Target, a TfoX N-terminal domain-containing protein from Planctomycetia (possibly just one domain of it): MKGAEMAADRFEQQILDRLSGLGEVTARPLFGGHGLYWRDTIFAIAYGGRLYLKVDEGSKGDYLARGMGPFRPNERQTLKSYYEVPLQVLADPEALLSWAKETIRAGQSSSRPG

Starting antibody Fv: VH: EVQLQQSGPDLVKPGASVKISCKTSGYTFKSDQMHWVKQSHGKSLEWIGGIDFEFDFASYNQKFKDKATMTVDKSSSTGYMELRSLTSEDSAVYYCTRDDFGKWSLSAFDYWGQGTLVTVSS VL: DIQMTQTTSSLSASLGDRVTITCSASQGIGPAVNWYQQKPDGTVKLLIYYTSNLYSGVPSRFSGSGSGTDYSLTISNLEPEDIATYYCQQYYSVPFTFGGGTKLEIK

Structure prediction before any mutation:
């Protein structure tokens, strides 16, 4: 794994390691962060020491209820399909994996090519 | 063959804006990125920023965040960079370039446009 | 920002020579270094990626090496078409940055 290139931050590397336990996870660079894919389907963005999971209309509320917001890569853009994972979840390996599995499971029912 | 074809040179007045196009051919957009690079007076290269075609997500060098706006039109396989509030310091050659190394978890600029000369004169 | 320094801005060499161009990073960047060639007409090409990997179609007389903060591009058996300016580039962190370039001339 390209840990040195994927993580300038040791914390991000630990998160990617925990998410690799899903099996069939690949990563690609996103300007100092990484897009995370399960079987070539995007499910997460790791950027700036934070993790954002793909949401849909059914799951977005869980994030909003915990005070989480969408990924803003810069002042002019918001990626409304990706919401920040709460610190309590991020710090708990079992919770983190559970949230990622749910995101992947939900995405399977609605995933589409490009 | 992959090609990046940039719009022609522009002579513009201070305070104006210019929009440079970069049309790609020989490749279908996927998870690759387009980057923009400035070269003043045949000198060093400066990274302006990059835009990811899958996420339509742009990352800007802080030096250029109030100067440049990058966009993409996936239907025409064309990227754009608009430079606003032009001054003589913006006179340079501007390159677009492709990064399709993400599939190997790497980054590199493997194809470059021919460059677009922007000249700002009173 | 990570500064990439090419201390030699201009270099003269003879055909057939072995030439080494160096590049130093202001902090450790691992193998996240690429090398580009810019011809006098402005054409830019990728030569080396990931410190030492030769890009497809690039002559084998080009090679790259280095680690930590110190990297180099070597051209063995210099040929006339190698007249160009050579740039290193880091992609370890944004903003991505280039060295100042080393202009190679044939004497």
């Amino acid at each position: 794994m390209k840990g040195a290139e994927m993580a300038a931050d040791r914390f991000e590397q630990q998160i990617l390691d925990r998410l690799s336990g899903l099996g069939e996870v690949t990563a690609r660079p996103l300007f100092g962060g990484h897009g995370l894919y399960w079987r070539d389907t995007i499910f997460a963005i790791a950027y700036g020491g934070r993790l954002y999971l793909k949401v849909d209309e059914g799951s977005k509320g869980d994030y909003l209820a915990r005070g989480m917001g969408p990924f803003r890569p810069n002042e002019r853009q918001t990626l409304k399909s990706y919401y920040e994972v709460p610190l309590q979840v991020l710090a708990d390996p079992e919770a983190l994996l559970s949230w990622a599995k749910e995101t992947i499971r939900a995405g399977q029912s609605s995933s589409r090519p490009g | 063959e992959v090609q990046l074809q940039q719009s022609g040179p522009d002579l513009v007045k201070p305070g104006a804006s210019v929009k440079i196009s970069c049309k790609t051919s020989g490749y279908t957009f996927k998870s690759d990125q387009m980057h923009w690079v400035k070269q003043s007076h045949g000198k060093s290269l400066e990274w302006i920023g990059g835009i990811d075609f899958e996420f339509d997500f742009a990352s800007y060098n802080q030096k250029f965040k109030d100067k440049a706006t990058m966009t993409v039109d996936k239907s025409s396989s064309t990227g754009y960079m608009e430079l606003r509030s032009l001054t003589s310091e913006d006179s340079a050659v501007y390159y677009c370039t492709r990064d399709d190394f993400g599939k190997w978890s790497l980054s590199a600029f493997d194809y470059w446009g021919q460059g677009t000369l922007v000249t700002v004169s009173s | 920002d990570i500064q990439m320094t090419q201390t030699t801005s201009s270099l003269s060499a003879s055909l057939g020579d072995r030439v080494t161009i160096t590049c130093s990073a202001s902090q450790g960047i691992g193998p996240a270094v690429n090398w580009y060639q810019q011809k006098p007409d402005g054409t830019v090409k990728l030569l080396i990626y990931y410190t030492s990997n030769l890009y497809s179609g690039v002559p084998s007389r080009f090679s790259g090496s280095g680690s930590g903060t110190d990297y180099s591009l070597t051209i063995s058996n210099l040929e006339p078409e190698d007249i160009a300016t050579y740039y290193c580039q880091q992609y370890y962190s944004v903003p991505f940055t280039f060295g100042g370039g080393t202009k190679l001339e044939i004497k």

Antibody residues carry H: or L: for the heavy or light chain and are numbered sequentially along each, while target residues have no prefix. All structures and changes in binding described here come from computation, not experiment.

The site centres on the target segment from A27 to F31, approached mainly by CDR-H2. H:D52 and H:E54 form salt bridges with R28. H:F55 lies against L30, I42, I45, L79 and Y82, and H:F57 against L30, F31, Y47, F71, P73 and L79. Several other antibody residues surround F31, while the backbone of H:D56 and H:A58 hydrogen-bonds to the loop bearing N74 and Q77. This design is the first baseline.

## Mutant 1: CDR-H2 and CDR-L3

H:D52N + H:A58V + L:F96L is expected to be a much weaker binder. The mutations remove a charge paired with R28, enlarge a residue whose backbone meets N74 and Q77, and shrink a ring that grazes F31. No reliable pose emerges, so the damage cannot be traced to any one of them.

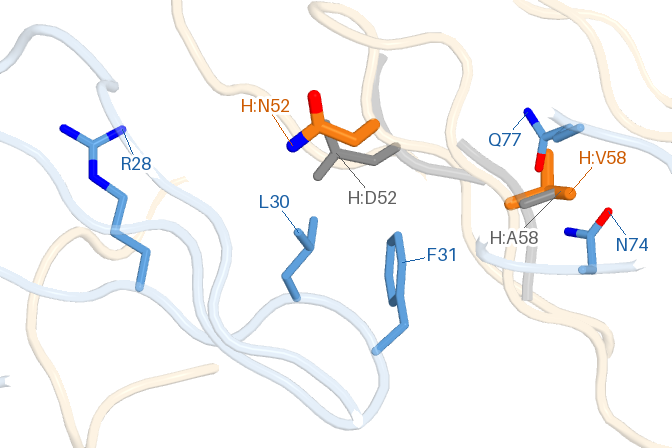
H:D52N and H:A58V with R28, L30, F31, N74 and Q77, showing old side chains in gray, new ones in orange and target residues in blue. In every panel, a dashed line is a polar contact in that particular model; only those that persist from model to model count as bonds in the text.

## Mutant 2: CDR-H1 and CDR-H2

With H:Q33Y + H:H35V + H:F55L, a far weaker binder is predicted. H:Q33 and H:H35 both flank F31 in the baseline, and H:Q33 also hydrogen-bonds to the P29 backbone. Reshaping both may spoil the fit around F31, but the pose is too uncertain to separate this from the smaller side chain at H:55.

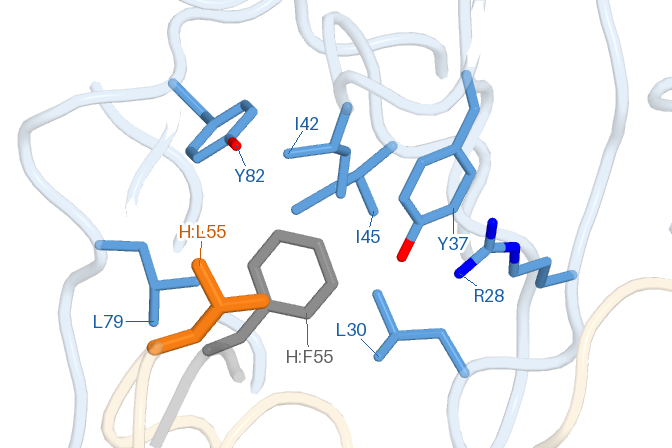
H:F55L with R28, L30, Y37, I42, I45, L79 and Y82.

## Mutant 3: the acidic pair

H:D52F + H:E54L is also expected to bind much more weakly. Both partners of R28 become hydrophobic, and leucine cannot keep the hydrogen bond from H:E54 to Y37. This framing of the site may depend on those polar links, though without a dependable pose that remains an inference.

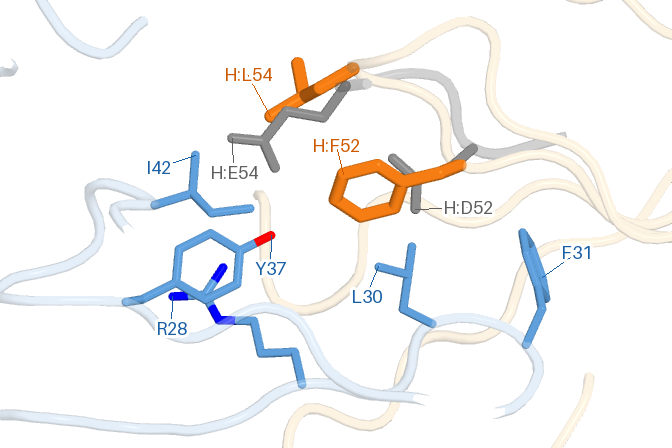
H:D52F and H:E54L with R28, L30, F31, Y37 and I42.

## Mutant 4: position H:57

H:F57M is expected to be a stronger binder and becomes the baseline. Methionine touches the same residues as phenylalanine, including L30, F31, Y47 and F71, but the pose shifts. H:F55 gains G35 and Y37 while leaving L79, and hydrogen bonds from H:S31 and H:Q33 disappear. A flexible hydrophobic chain may let the loop settle more comfortably, although these mixed changes do not clearly explain the gain.

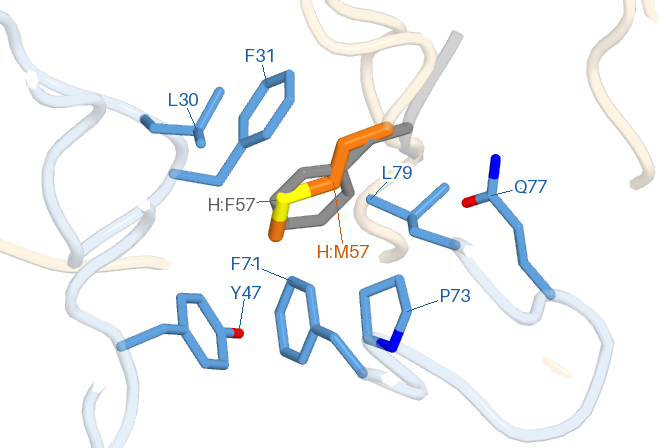
H:F57M with L30, F31, Y47, F71, P73, Q77 and L79.

## Mutant 5: an acid and two tryptophans

The prediction for H:H35D + H:F55W + L:Y92W is a much weaker binder. A charge arrives beside F31, and a bulkier ring replaces one already enclosed by L30, I42, I45 and Y82. Either could be costly, while L:Y92 has no stable contact to lose. The mutant cannot be placed confidently enough to decide.

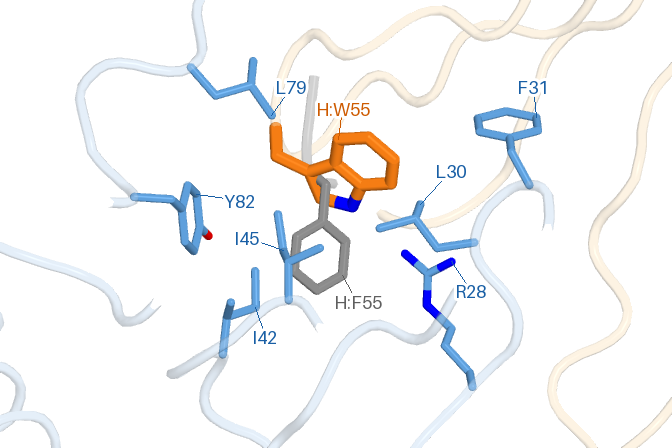
H:F55W, overlaid on the earlier design's pose, with R28, L30, F31, I42, I45, L79 and Y82.

## Mutant 6: position H:54

On its own, H:E54M is expected to give a weaker binder. Glutamate pairs with R28 and hydrogen-bonds to Y37, whereas methionine only brushes Y37. The neighbouring salt bridge from H:D52 to R28 goes too, suggesting that H:E54 helps organize this polar corner of the baseline.

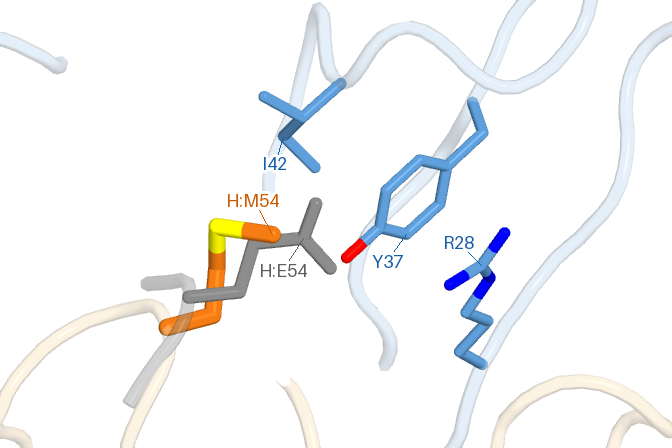
H:E54M with R28, Y37 and I42.

## Mutant 7: along CDR-H2

H:D52I + H:F55Y + H:S59M is expected to be far weaker, with no trustworthy pose. It removes a salt bridge to R28, brings a hydroxyl to a largely hydrophobic patch, and lengthens the small residue against F31. Their individual costs are unknown.

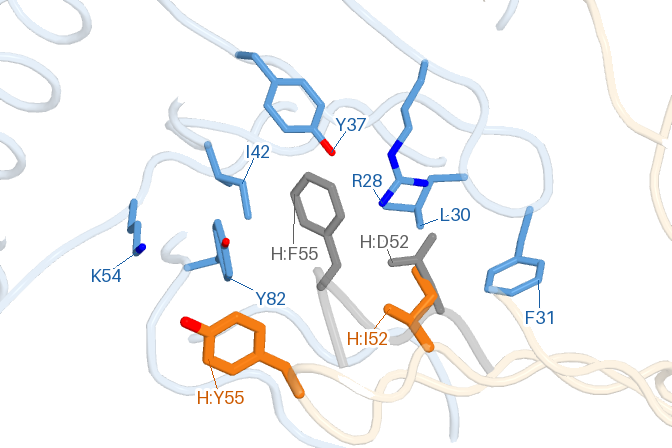
H:F55Y and H:D52I, overlaid on the earlier design's pose, with R28, L30, F31, Y37, I42, K54 and Y82.

## Mutant 8: position H:107

H:S107P yields what is expected to be a much weaker binder. Neither serine nor proline touches the target consistently here, yet the pose moves, with H:E54 leaving I42 and H:F55 leaving R28 and G35. New contacts also appear, so contacts alone do not explain the drop. Proline restricts the backbone and may distort CDR-H3.

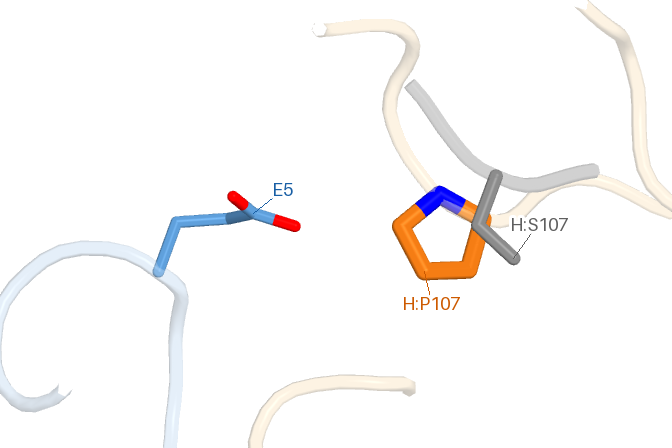
H:S107P with E5.

## Mutant 9: CDR-H2 and CDR-H3

For H:I51L + H:D52I + H:L106I, predicted binding is again much weaker. H:I51 and H:L106 only skim F31 and P29, respectively, and are swapped for isomers. Replacing the R28 partner H:D52 with a branched hydrophobe is the sharpest chemical change, but no settled pose confirms it as the cause.

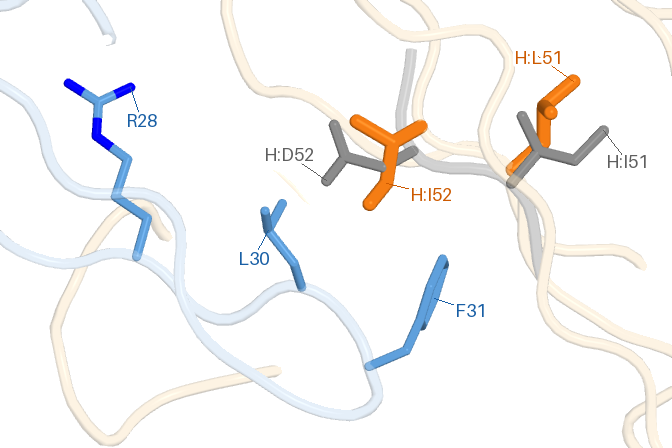
H:D52I and H:I51L with R28, L30 and F31.

## Mutant 10: three loops

H:F55L + H:F101A + L:A32E is expected to be a stronger binder, and all three mutations are carried forward. H:L55 keeps the hydrophobic contacts with L30, I42, I45 and Y82. H:A101 lightly meets R28 and P29, where phenylalanine made no lasting contact, and L:E32 adds a salt bridge to R10.

As the pose shifts, the H:W104 backbone gains hydrogen bonds to A27 and H34. Removing bulk at H:101 may let CDR-H3 approach, but the credit belongs to the set. H:F55L also appeared in mutant 2, so that loss does not rule out leucine here.

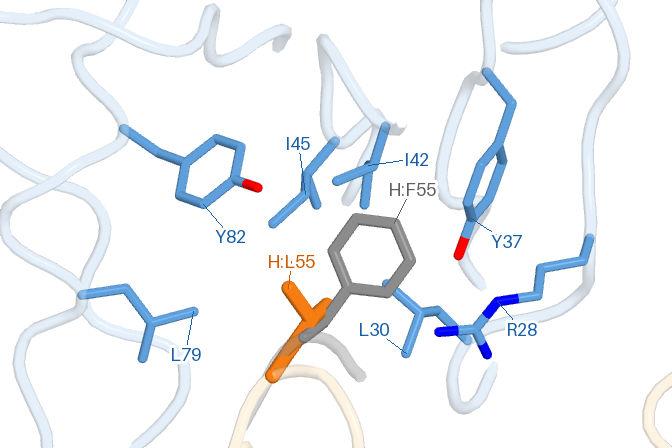
H:F55L with R28, L30, Y37, I42, I45, L79 and Y82.

## Mutant 11: CDR-H2 revisited

H:D52F + H:E54L + H:M57F is expected to bind about as well as the baseline, which stays. Both salt bridges to R28 vanish, as does the hydrogen bond to Y37. In exchange, H:F52 adds I42 and the restored H:F57 adds I45 and L79, although H:L55 loses L30 and I42.

These same CDR-H2 mutations at H:52 and H:54 fared very poorly in mutant 3. The newer CDR-H3 and light-chain contacts may make the acidic pair less necessary.

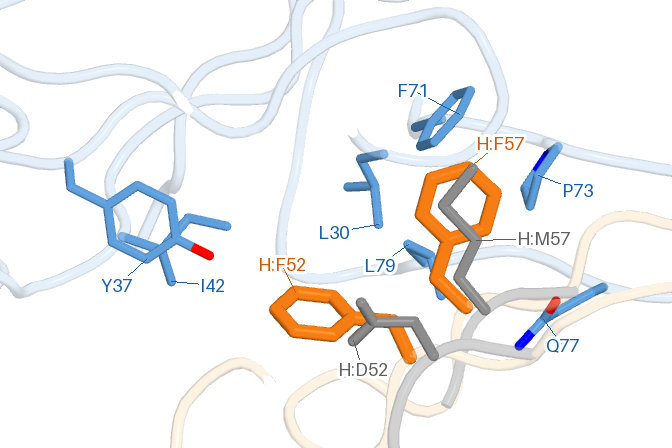
H:M57F and H:D52F with L30, Y37, I42, F71, P73, Q77 and L79.

## Mutant 12: around F31 and the N-terminus

A weaker binder is expected from H:S59P + H:S105L + L:S93H. H:P59 still meets F31, H:L105 reaches A4, E5 and M6, and L:H93 grazes G32. However, H:W104 loses its backbone hydrogen bonds to A27 and H34, which may be worth more than the added packing.

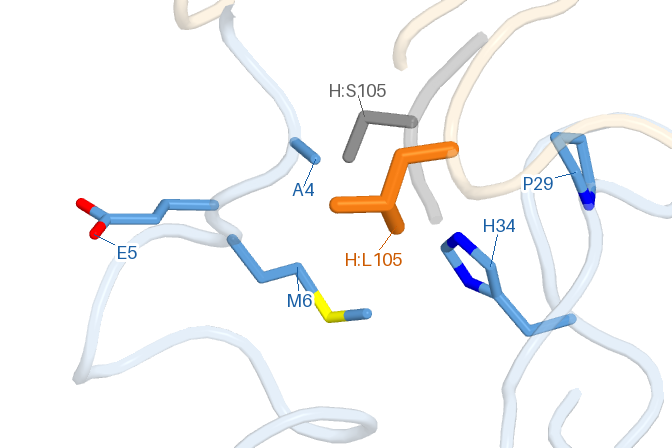
H:S105L with A4, E5, M6, P29 and H34.

## Mutant 13: positions H:58 and H:101

H:A58L + H:A101P is expected to be a stronger binder and replaces the baseline. H:L58 keeps the same backbone hydrogen bonds to N74 and Q77, while H:P101 rests against P29, which alanine hardly reached. Hydrogen bonds to R76 and from H:Q33 to P29 are lost. The snug proline contact plausibly helps, but neither mutation is tested alone.

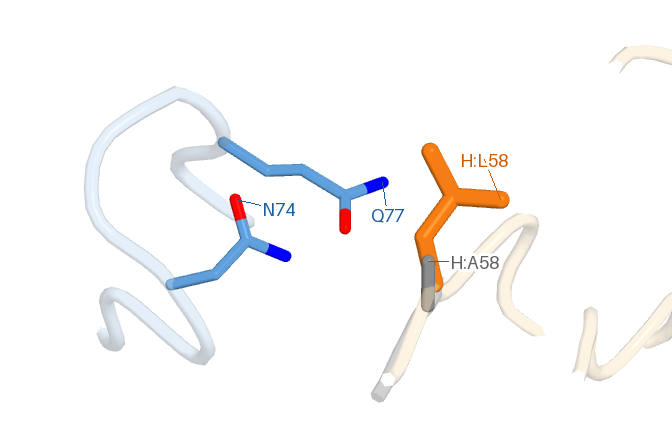
H:A58L with N74 and Q77.

## Mutant 14: CDR-H2 and CDR-L1

H:G50D + L:P31I is expected to be far weaker and gives no convincing pose. H:G50 just touches F31, so aspartate may crowd that ring and bury a charge. L:P31 has no regular target contact, but replacing it could reshape the loop that presents L:E32 to R10.

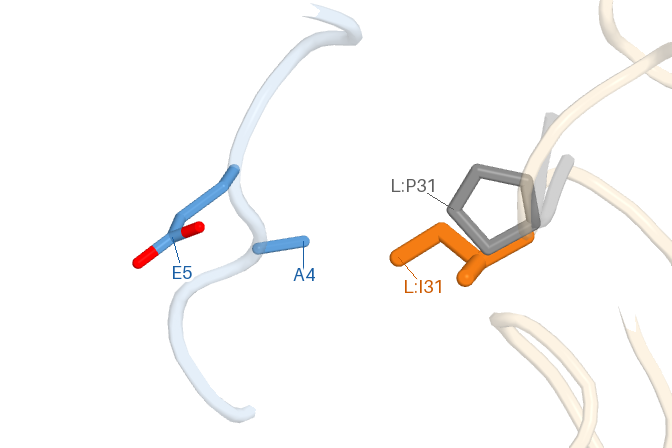
L:P31I, overlaid on the earlier design's pose, with A4 and E5.

## Mutant 15: CDR-H2, CDR-H3 and CDR-L3

With H:L58V + H:L106G + L:Y92W, the antibody is expected to be a weaker binder. H:V58 preserves the backbone bonds, and L:W92 adds K2 and G3 to its contact with R10. Glycine, however, gives up the packing of H:L106 on M1 and A4. The pose shifts, H:K103 leaves T26, and H:W104 leaves A4 and L16, suggesting a loosened CDR-H3.

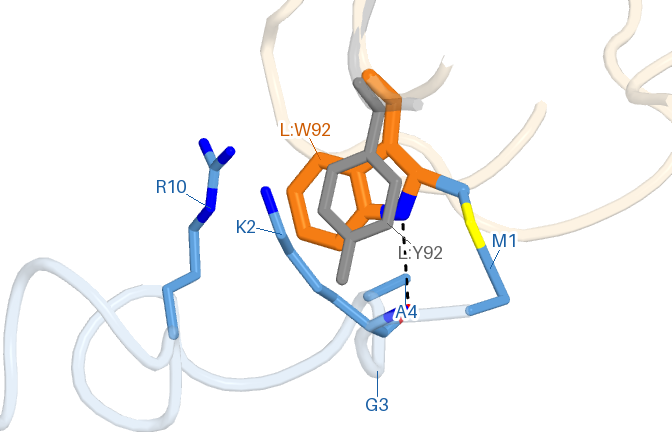
L:Y92W with M1, K2, G3, A4 and R10.

## What this target wants

The best design is mutant 13, which carries H:F55L + H:F57M + H:A58L + H:F101P + L:A32E. Its interface is confidently modelled, and it is expected to be a much stronger binder than the start.

Final sequence: VH: EVQLQQSGPDLVKPGASVKISCKTSGYTFKSDQMHWVKQSHGKSLEWIGGIDFELDMLSYNQKFKDKATMTVDKSSSTGYMELRSLTSEDSAVYYCTRDDPGKWSLSAFDYWGQGTLVTVSS VL: DIQMTQTTSSLSASLGDRVTITCSASQGIGPEVNWYQQKPDGTVKLLIYYTSNLYSGVPSRFSGSGSGTDYSLTISNLEPEDIATYYCQQYYSVPFTFGGGTKLEIK

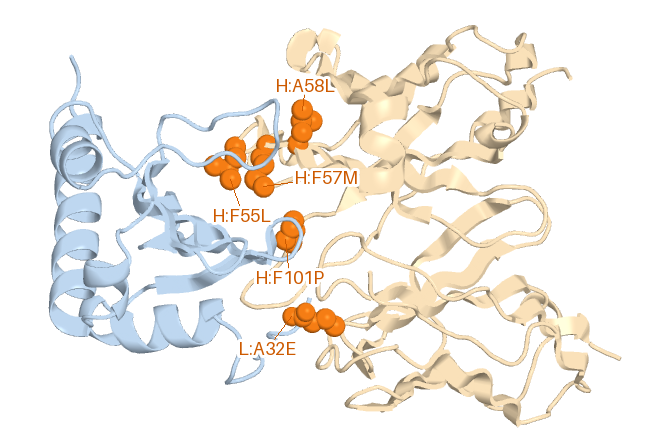
The whole final complex, with the target pale blue, the antibody pale orange and side chains that differ from the start as orange spheres.

The predictions favor hydrophobic side chains of moderate size on the surface around L30: leucine at H:55 against I42, I45 and Y82, and methionine at H:57 against F31, Y47 and F71. Beside them, H:58 contributes through its backbone to N74 and Q77. Glutamate suits H:54, where it bonds to Y37, although the final model lacks the salt bridges to R28.

They also favor a closely seated CDR-H3, with a compact residue at H:101 against P29, H:W104 bonded to A27 and H34, and leucine at H:106 against M1 and A4. An acid at L:32 complements R10.

Proline at H:107 and methionine alone at H:54 are disfavored. Less certainly, because the mutations came in groups, the predictions argue against charges at H:35 or H:50 beside F31, larger rings at H:55, and extra peripheral contacts gained at the expense of H:W104.